# Fitting an antibody Fv to a Fur family regulator

An arginine offers a binder both a positive charge and a long, partly nonpolar stalk, whereas alanine, valine and proline offer only small hydrocarbon surfaces. The site considered here, on a Fur family transcriptional regulator from Microbispora, mixed both kinds of surface across helices and loops. The chemical problem was to satisfy them together with one antibody Fv. All structures and binding outcomes below came from computational prediction, not from measurement.

Target sequence: MAGEAGTRMREAGLRVTRPRVAVIGALEAMRGHHTADEVHAHLARNDVALPRTSVYNSLTALADAGLVMRADVGRGAIVYEVAETWHHHFVCGRCGGVSDVACLAGARPCLTPGEDVGAVDEAQVVFRGTCRRCLDADGGGDTAHEH

Starting Fv: VH: QVQLQESGPGLVAPSQSLSITCTVSGFSLTDYSVNWVRQPPGKGLEWLGMISYSGSTYYNSALKSRLSISKDNSKSQVFLKMNSLHTDDTARYYCARSEAGSMDYWGQGTTVTVSS VL: DIVLTQSPASLSASVGETVTITCRASGNVHNQLAWYQQKQGKSPQLLVYYADLLEDGVPSRFSGSGSGTQYSLKINSLQPDDFGSYYCQHFNNGHTFGGGTKLEIK

In silico complex, binder last:
Amino acid sequence: MAGEAGTRMREAGLRVTRPRVAVIGALEAMRGHHTADEVHAHLARNDVALPRTSVYNSLTALADAGLVMRADVGRGAIVYEVAETWHHHFVCGRCGGVSDVACLAGARPCLTPGEDVGAVDEAQVVFRGTCRRCLDADGGGDTAHEH
Amino acid sequence: QVQLQESGPGLVAPSQSLSITCTVSGFSLTDYSVNWVRQPPGKGLEWLGMISYSGSTYYNSALKSRLSISKDNSKSQVFLKMNSLHTDDTARYYCARSEAGSMDYWGQGTTVTVSS
Amino acid sequence: DIVLTQSPASLSASVGETVTITCRASGNVHNQLAWYQQKQGKSPQLLVYYADLLEDGVPSRFSGSGSGTQYSLKINSLQPDDFGSYYCQHFNNGHTFGGGTKLEIK
Repeated sequence: MAGEAGTRMREAGLRVTRPRVAVIGALEAMRGHHTADEVHAHLARNDVALPRTSVYNSLTALADAGLVMRADVGRGAIVYEVAETWHHHFVCGRCGGVSDVACLAGARPCLTPGEDVGAVDEAQVVFRGTCRRCLDADGGGDTAHEH
Repeated sequence: QVQLQESGPGLVAPSQSLSITCTVSGFSLTDYSVNWVRQPPGKGLEWLGMISYSGSTYYNSALKSRLSISKDNSKSQVFLKMNSLHTDDTARYYCARSEAGSMDYWGQGTTVTVSS
Repeated sequence: DIVLTQSPASLSASVGETVTITCRASGNVHNQLAWYQQKQGKSPQLLVYYADLLEDGVPSRFSGSGSGTQYSLKINSLQPDDFGSYYCQHFNNGHTFGGGTKLEIK
């Protein structure tokens, strides 16, 4: 848990700090995909009080070190999750739900920009559409789906 | 460098109130929480309460009715007030900075004796 | 409120020995537990945070472990400077210290 996260941080060249341990612990406990504000609120509810800037800086450092995945899901929404295996994301245009999509190729897509844009650190694939749950709810009328 | 220093009255009579000031330097009270901890002579540590970076206060439930913690961010000062003193409140009183729950820097403490 | 029970309350050991101090919580503290050392006449010093992470500058002969309700501090190869009192403290929906363990030279 915390000791395991500390080992991973050191192996990635990242200094172990109390905010970073608290933030990755919160993501592990919450599971799934969360915004920085949701992480901040979770920590506040559990009496692990950190300033909002400390939470944002920790998420950034953890994501840059590869210990947390960061996904831009559109409309200014950045979500974070604990990185276990590399995968893609699906974003439902109707409910806003974010889910993991396995990479069927078995490796990162080999994508090189067609022009010299600089040093590329990451590439992500985001699928956007209508999730199965929202599609099923279209036929139900008064039975609203939950997000 | 981070420092905390407690300043208190030394000797106080029973039934009176105790006021202790913690003056901090090397960090901002808007970035860290400050805790109050006491230690009676020859005994263990007892957590009294905390004021968070945001100003929220938390108290030891057994002592809550007698405790008040406040701060002045611009003066870098945290204040402990304890009412209705007993001789059992004789102790060394510490302030300690914390971040995410752990107290990494402590003051030297100030001894308060409650005696008639 | 969560109560922390430290054992033993006191312990005598020789330089070079390995000792273990335990801290049992009355409810799950979710690794939000710290260990402090207090030498005679001095303020406490943080040794371990989040159950098993060493504070900067703490010798690697100190190690924390545990989860849930059971936690331990282990000190390998005791040095003369290690004698003193040790306290566990949780910060899961409240804050309390254990009763302490006094480590004395044999």

Residues are numbered sequentially along each chain, not by an antibody numbering scheme. Binder residues carry the prefix VH or VL, and residues without a prefix belong to the target.

In the starting model, VH CDR3 and VL CDR2 surrounded the target's R18, while VL D56 formed a salt bridge with R15. VL CDR2 also covered A2, V21 and A22, and VH CDR2 met the loop from A49 to P51. Each trial was compared with the parent sequence, meaning the best design up to that point.

## VL CDR2 and the helical surface

Trial 1 combined VH D31S with VL Y50W. The aspartate, in CDR1, had only grazed P51, while the CDR2 tyrosine had rested against V21 and A22. In the prediction, the pair seemed not to matter for binding, and neither was kept. The serine still grazed P51. The tryptophan retained the tyrosine's contacts and reached A2, which VL L53 gave up, so the larger ring may simply have redistributed the packing.

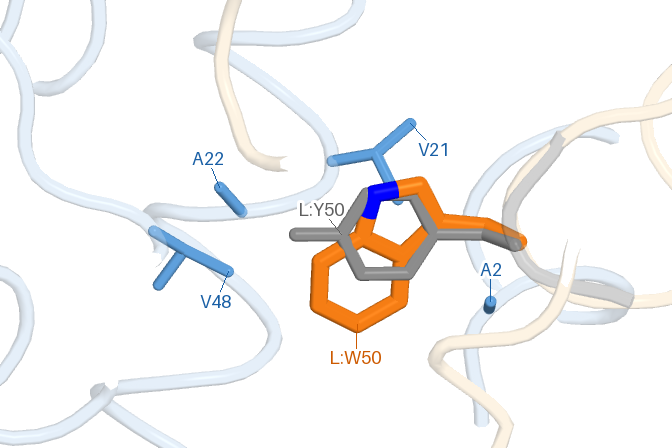
VL Y50W near target A2, V21, A22 and V48, with the old side chain in gray, the new one in orange and target residues in blue. Only one of the repeated predictions is pictured each time, with dashes for its possible hydrogen bonds; only those that persist from model to model count as bonds in the text.

Trial 2 made the single replacement VL Y50D, at the same ring over V21 and A22. The takeaway was that predicted binding deteriorated sharply, and the parent sequence stood. The variant could not be placed reliably on the target. A short, charged side chain probably could not cover a nonpolar patch that both tyrosine and tryptophan had fitted.

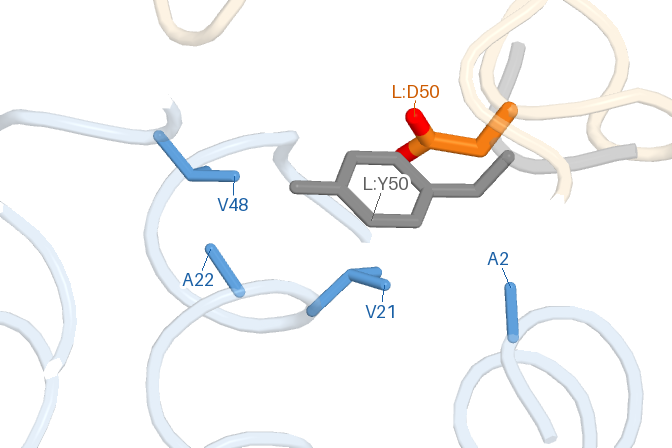
VL Y50D beside target A2, V21, A22 and V48.

Trial 3 paired VH E99D with VL L53I. The CDR3 glutamate had formed a salt bridge with R18 and lain against P19, and the leucine had contacted A2 and V21. The variant's modelled affinity probably sank below that of the parent sequence, so it was dropped. The aspartate kept P19 but lost the salt bridge, while the isoleucine kept V21 and exchanged A2 for V16. An acid too short to reach R18 was a plausible cause, although the two replacements were not separated.

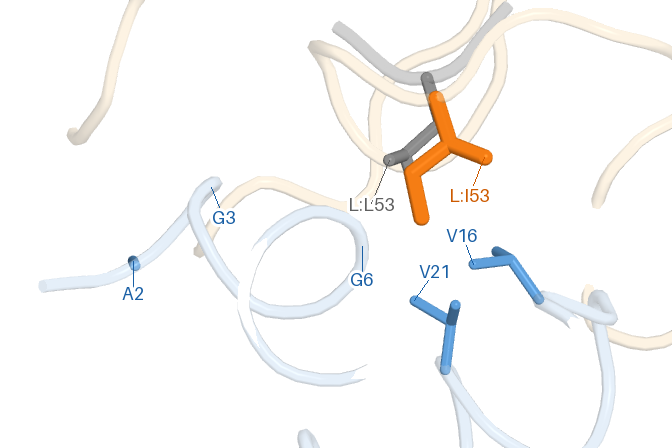
VL L53I among target A2, G3, G6, V16 and V21.

## R18 and the surrounding loops

Trial 4 introduced VH A100G and VL Q32N. The CDR3 alanine had sat against R18, and the CDR1 glutamine had lightly brushed N46 and V48. Together they seemed to hurt predicted binding severely and were discarded. No dependable complex emerged. Glycine removes a methyl group and loosens the backbone, while asparagine shortens the amide's reach, and either change could have contributed.

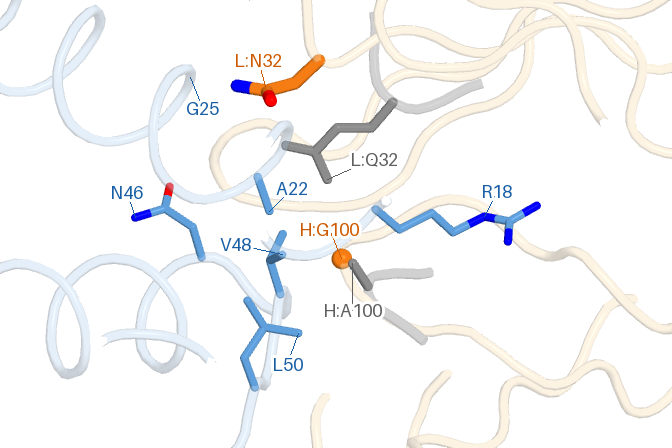
VH A100G and VL Q32N, with target residues including R18, N46 and V48.

Trial 5 tested VH T30D with VH D104W. The CDR1 threonine had been at the fringe of P51, whereas the CDR3 aspartate had both pressed against R18 and paired with its charge. Here computed binding deteriorated greatly, and the parent sequence remained. The binding geometry became uncertain. Exchanging a salt-bridging acid for a bulky indole was the likelier cause, but the new charge at VH position 30 could not be excluded.

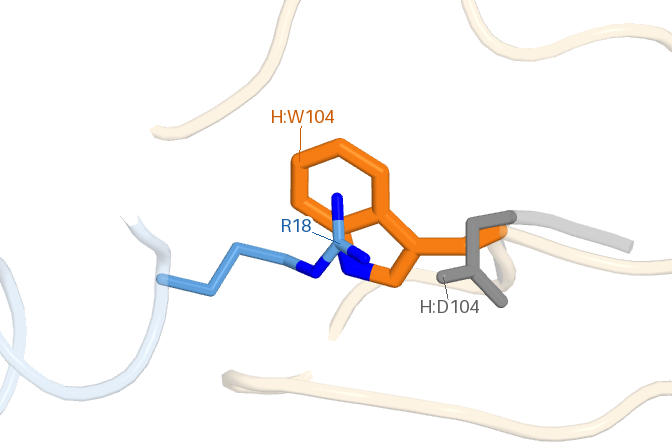
VH D104W near target R18, with the variant overlaid on the parent's pose.

Trial 6 combined VL N31V with VL L53R. The CDR1 asparagine had skimmed M1 and A2, and the leucine had covered A2 and V21. Predicted affinity probably fell far below that of the parent sequence, and the pair was rejected. The model gave no trustworthy arrangement of the chains. Arginine would have brought a positive charge onto a nonpolar patch of an already basic surface, though the valine may have shared responsibility.

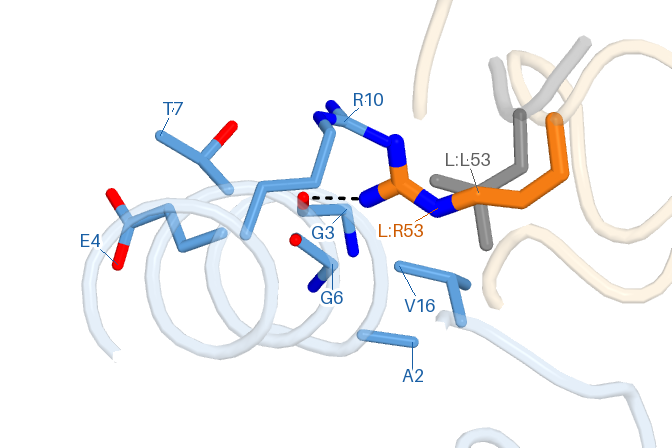
VL L53R with target residues including A2, G3, R10 and V16.

Trial 7 made the replacements VH Y58V and VH S102T. The CDR2 tyrosine had no consistent target contact, and the CDR3 serine had only just reached R18. This pair seemed to help binding in the prediction, and both entered the parent sequence. Neither position gained a contact, although VL F91 now settled against V48. The β-branched residues may have adjusted the loops indirectly, but the contacts did not explain the gain or assign it to either one.

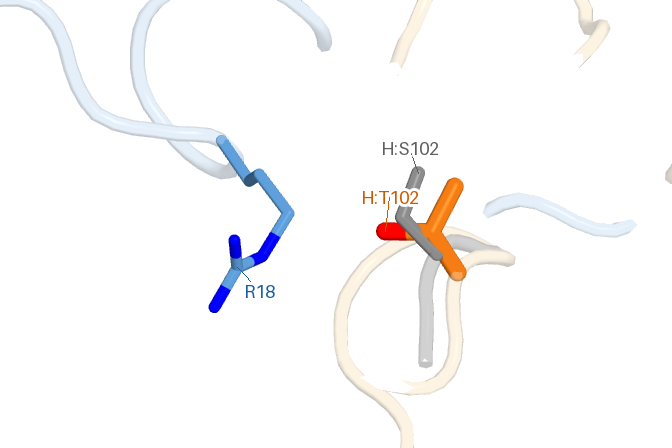
VH S102T beside target R18.

Trial 8 joined VH R97H to VL F91W, both in CDR3 loops. The arginine had stood close to the like charge of R18, and the phenylalanine had rested on V48. The computed result was that binding deteriorated, so neither was retained. The histidine made no lasting target contact, the tryptophan only brushed N46, D47 and V48, and VL L53 gained G3. Any relief of repulsion was apparently outweighed, perhaps by a poor fit of the indole or by loss of the arginine's support for its own loop.

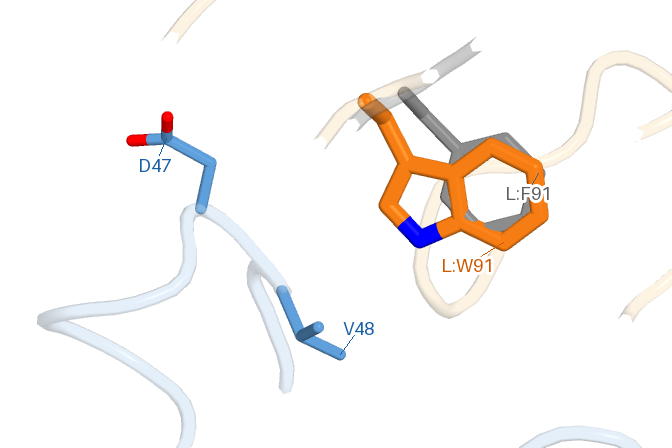
VL F91W near target D47 and V48.

## The D47 loop and the VL contacts

Trial 9 changed one residue, VL H95Y, where the CDR3 histidine had made no steady contact with the target. The variant's predicted affinity probably rose above that of the parent sequence, and the replacement was carried forward. The tyrosine formed a hydrogen bond to the backbone of D47, and VH V58 came to rest against the same residue. The longer aromatic side chain appeared to close a gap, allowing both chains to engage this loop.

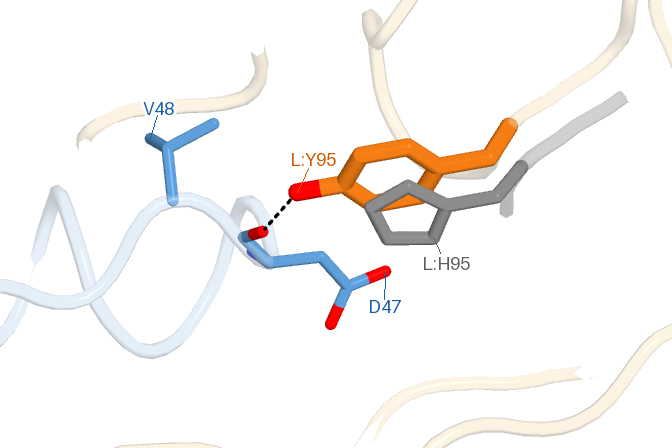
VL H95Y beside target D47 and V48.

Trial 10 combined VH M50L with VL E55Q, both in CDR2 loops. The methionine had marginally touched D47, and the glutamate had formed a salt bridge with R18. The pair seemed to hurt modelled binding and was set aside. The glutamine retained a hydrogen bond to R18 but lacked the charge. The leucine made no steady contact, and VH V58 lost its hold on D47. Weaker electrostatic attraction and looser packing were both plausible causes.

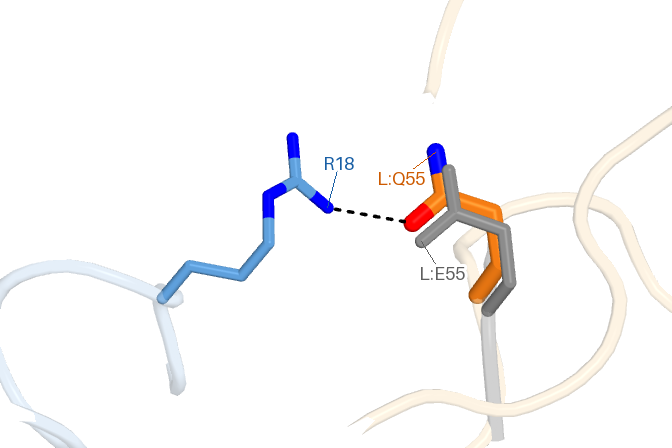
VL E55Q next to target R18.

Trial 11 placed N31F and Q32G in VL CDR1. The asparagine had lain at the edge of M1 and A2, and the glutamine at the edge of V48. On balance, predicted binding deteriorated, and the parent sequence was unchanged. The phenylalanine lay against M1, VL N93 gained a backbone hydrogen bond with N46, and VL Y95 packed against D47. However, the glycine had no steady contact and VL L53 lost a contact it had acquired with V16. Added loop flexibility may have offset the gains, but the contacts alone left the result unexplained.

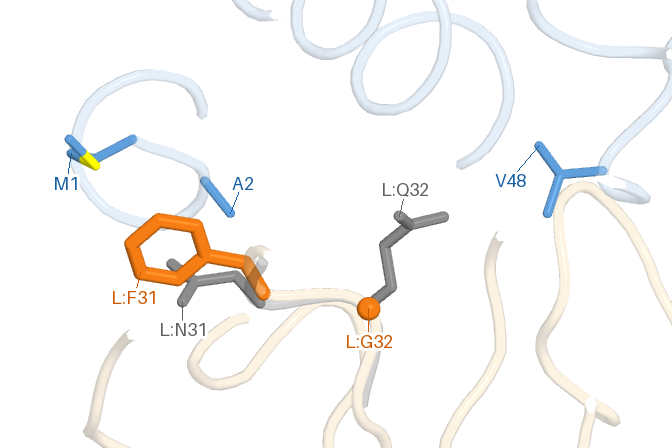
VL N31F and Q32G near target M1, A2 and V48.

Trial 12 tested VL Y95S alone, replacing the tyrosine that had bonded to the D47 backbone. Computed affinity probably dropped far below that of the parent sequence, and the tyrosine stayed. The serine had no stable contact with the target, VH V58 lost D47, and VL L53 shifted from V16 to A2. Serine also carries a hydroxyl, so the loss suggested that the ring's reach and bulk were important.

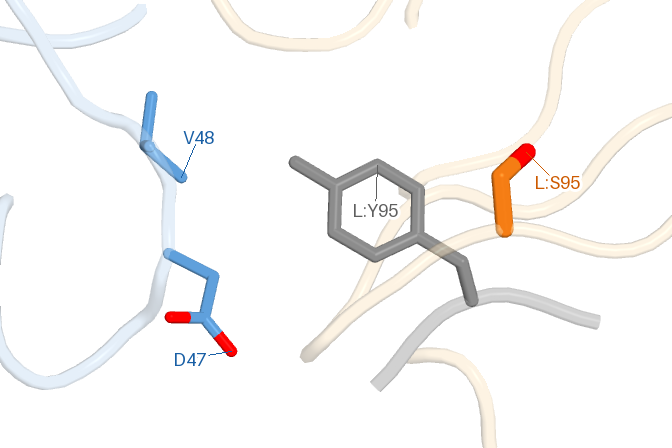
VL Y95S near target D47 and V48.

## VH CDR2, the CDR3 loops and their neighbors

Trial 13 made the replacement VH Y53W. This CDR2 tyrosine had lain along A49, L50 and P51, with hydrogen bonds to H40 and the L50 backbone. The change seemed to hurt predicted binding badly and was not kept. The complex could no longer be modelled with confidence. The indole may have been too bulky for the space beside this loop, and it could not have reproduced the hydroxyl's geometry.

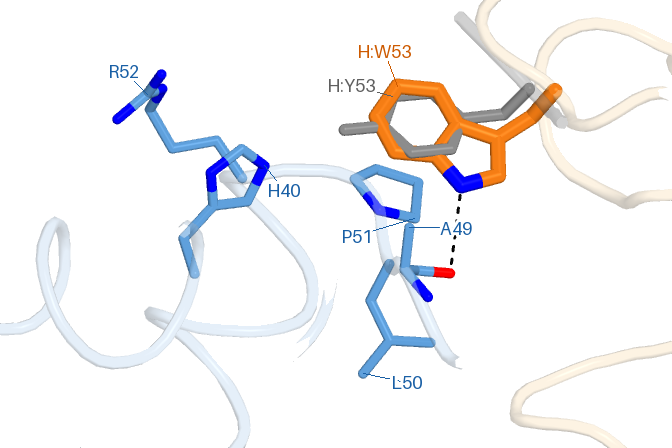
VH Y53W among target H40, A49, L50, P51 and R52.

Trial 14 introduced VH T102D, where the threonine had made only glancing contact with R18. The takeaway was that computed binding deteriorated, so the threonine remained. The aspartate did pack against R18 and form a salt bridge. However, VH E99 lost its salt bridge, and VH D104 lost both its bridge and its packing. The extra acid apparently competed with the arginine's established partners.

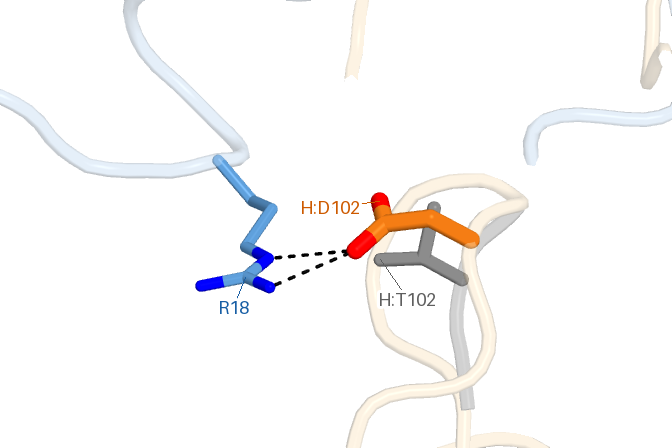
VH T102D beside target R18.

Trial 15 paired VH Y53V with VL F91Y. The tyrosine had held its contacts with H40 and the A49 to P51 loop, and the phenylalanine had leaned on V48. The variant's modelled affinity probably rose above that of the parent sequence, and both replacements were adopted. The valine retained only P51, and the new tyrosine merely brushed N46 and V48. Elsewhere, VL Y95 packed against D47 and VL L53 lost V16. The contacts did not readily explain the gain. A smaller residue at VH position 53 may have let the Fv settle differently, which would fit the tryptophan result, but neither replacement was tested alone.

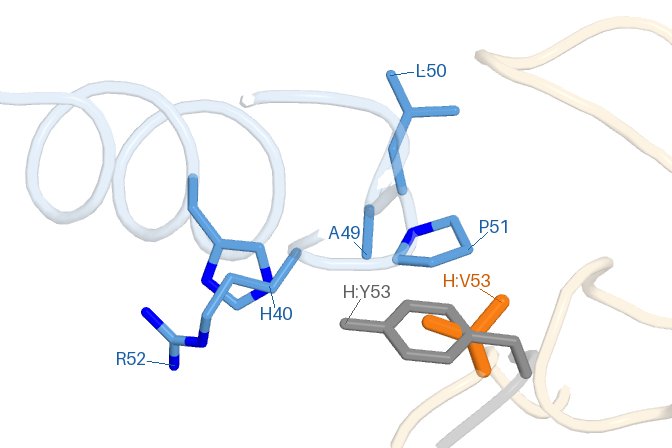
VH Y53V among target H40, A49, L50, P51 and R52.

Trial 16 combined VL D52S with VL Y95F. The CDR2 aspartate had grazed A2 and G3, while the tyrosine had both packed against D47 and bonded to its backbone. The pair seemed to make little difference to predicted binding, and the parent sequence was retained. The serine still skimmed G3, and the phenylalanine kept the packing without the hydrogen bond. Unless the two changes compensated for each other, the ring mattered more than its hydroxyl.

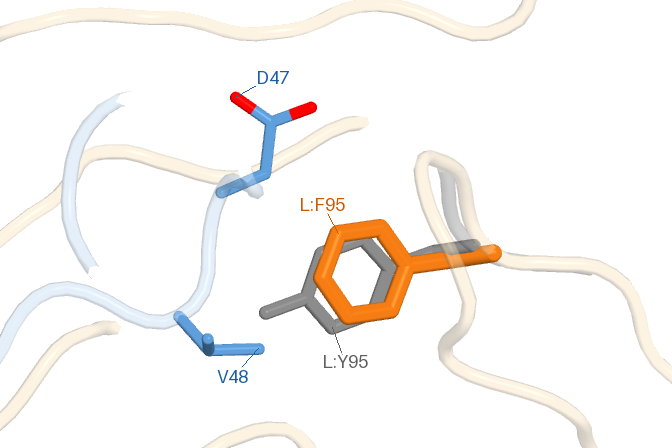
VL Y95F beside target D47 and V48.

## The assembled interface

The best design came from trial 15 and carried VH Y53V, Y58V and S102T with VL F91Y and H95Y. It was predicted to bind far better than the starting Fv, and its interface was modelled with confidence.

Final Fv: VH: QVQLQESGPGLVAPSQSLSITCTVSGFSLTDYSVNWVRQPPGKGLEWLGMISVSGSTVYNSALKSRLSISKDNSKSQVFLKMNSLHTDDTARYYCARSEAGTMDYWGQGTTVTVSS VL: DIVLTQSPASLSASVGETVTITCRASGNVHNQLAWYQQKQGKSPQLLVYYADLLEDGVPSRFSGSGSGTQYSLKINSLQPDDFGSYYCQHYNNGYTFGGGTKLEIK

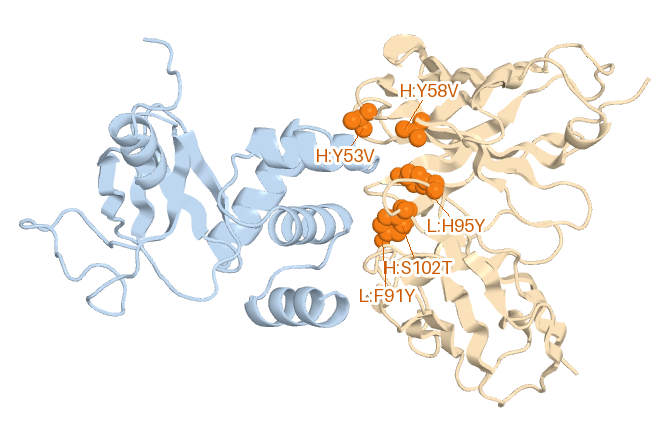
The whole final complex, with the target in pale blue, the binder in pale orange and side chains that differ from the start as orange spheres.

## What the target wants from a binder

At R18, the predictions favored keeping the acids VH E99, VH D104 and VL E55, with VH A100 and VL Y49 supplying packing. Variants that shortened or neutralized these acids fared worse, although each carried a second replacement. More charge was not better, since a neutral threonine at VH position 102 outperformed aspartate. VL D56 paired with R15 in both the starting and final models but was never varied.

Over A2 and V21, the predictions favored an aromatic ring at VL position 50 and leucine at VL position 53, with charged side chains best avoided at both. At D47, they favored tyrosine or phenylalanine at VL position 95, flanked by VH V58, and strongly disfavored serine. In the final model, VL N93 also bonded to the neighboring N46.

Beside P51, a compact valine at VH position 53 was favored in combination with VL Y91, while tryptophan was best avoided at VH position 53 and, less certainly, at VL position 91. Overall, the predictions favored well-placed acids around the arginines, nonpolar cover for the helical patch, and a ring long enough to reach the D47 loop.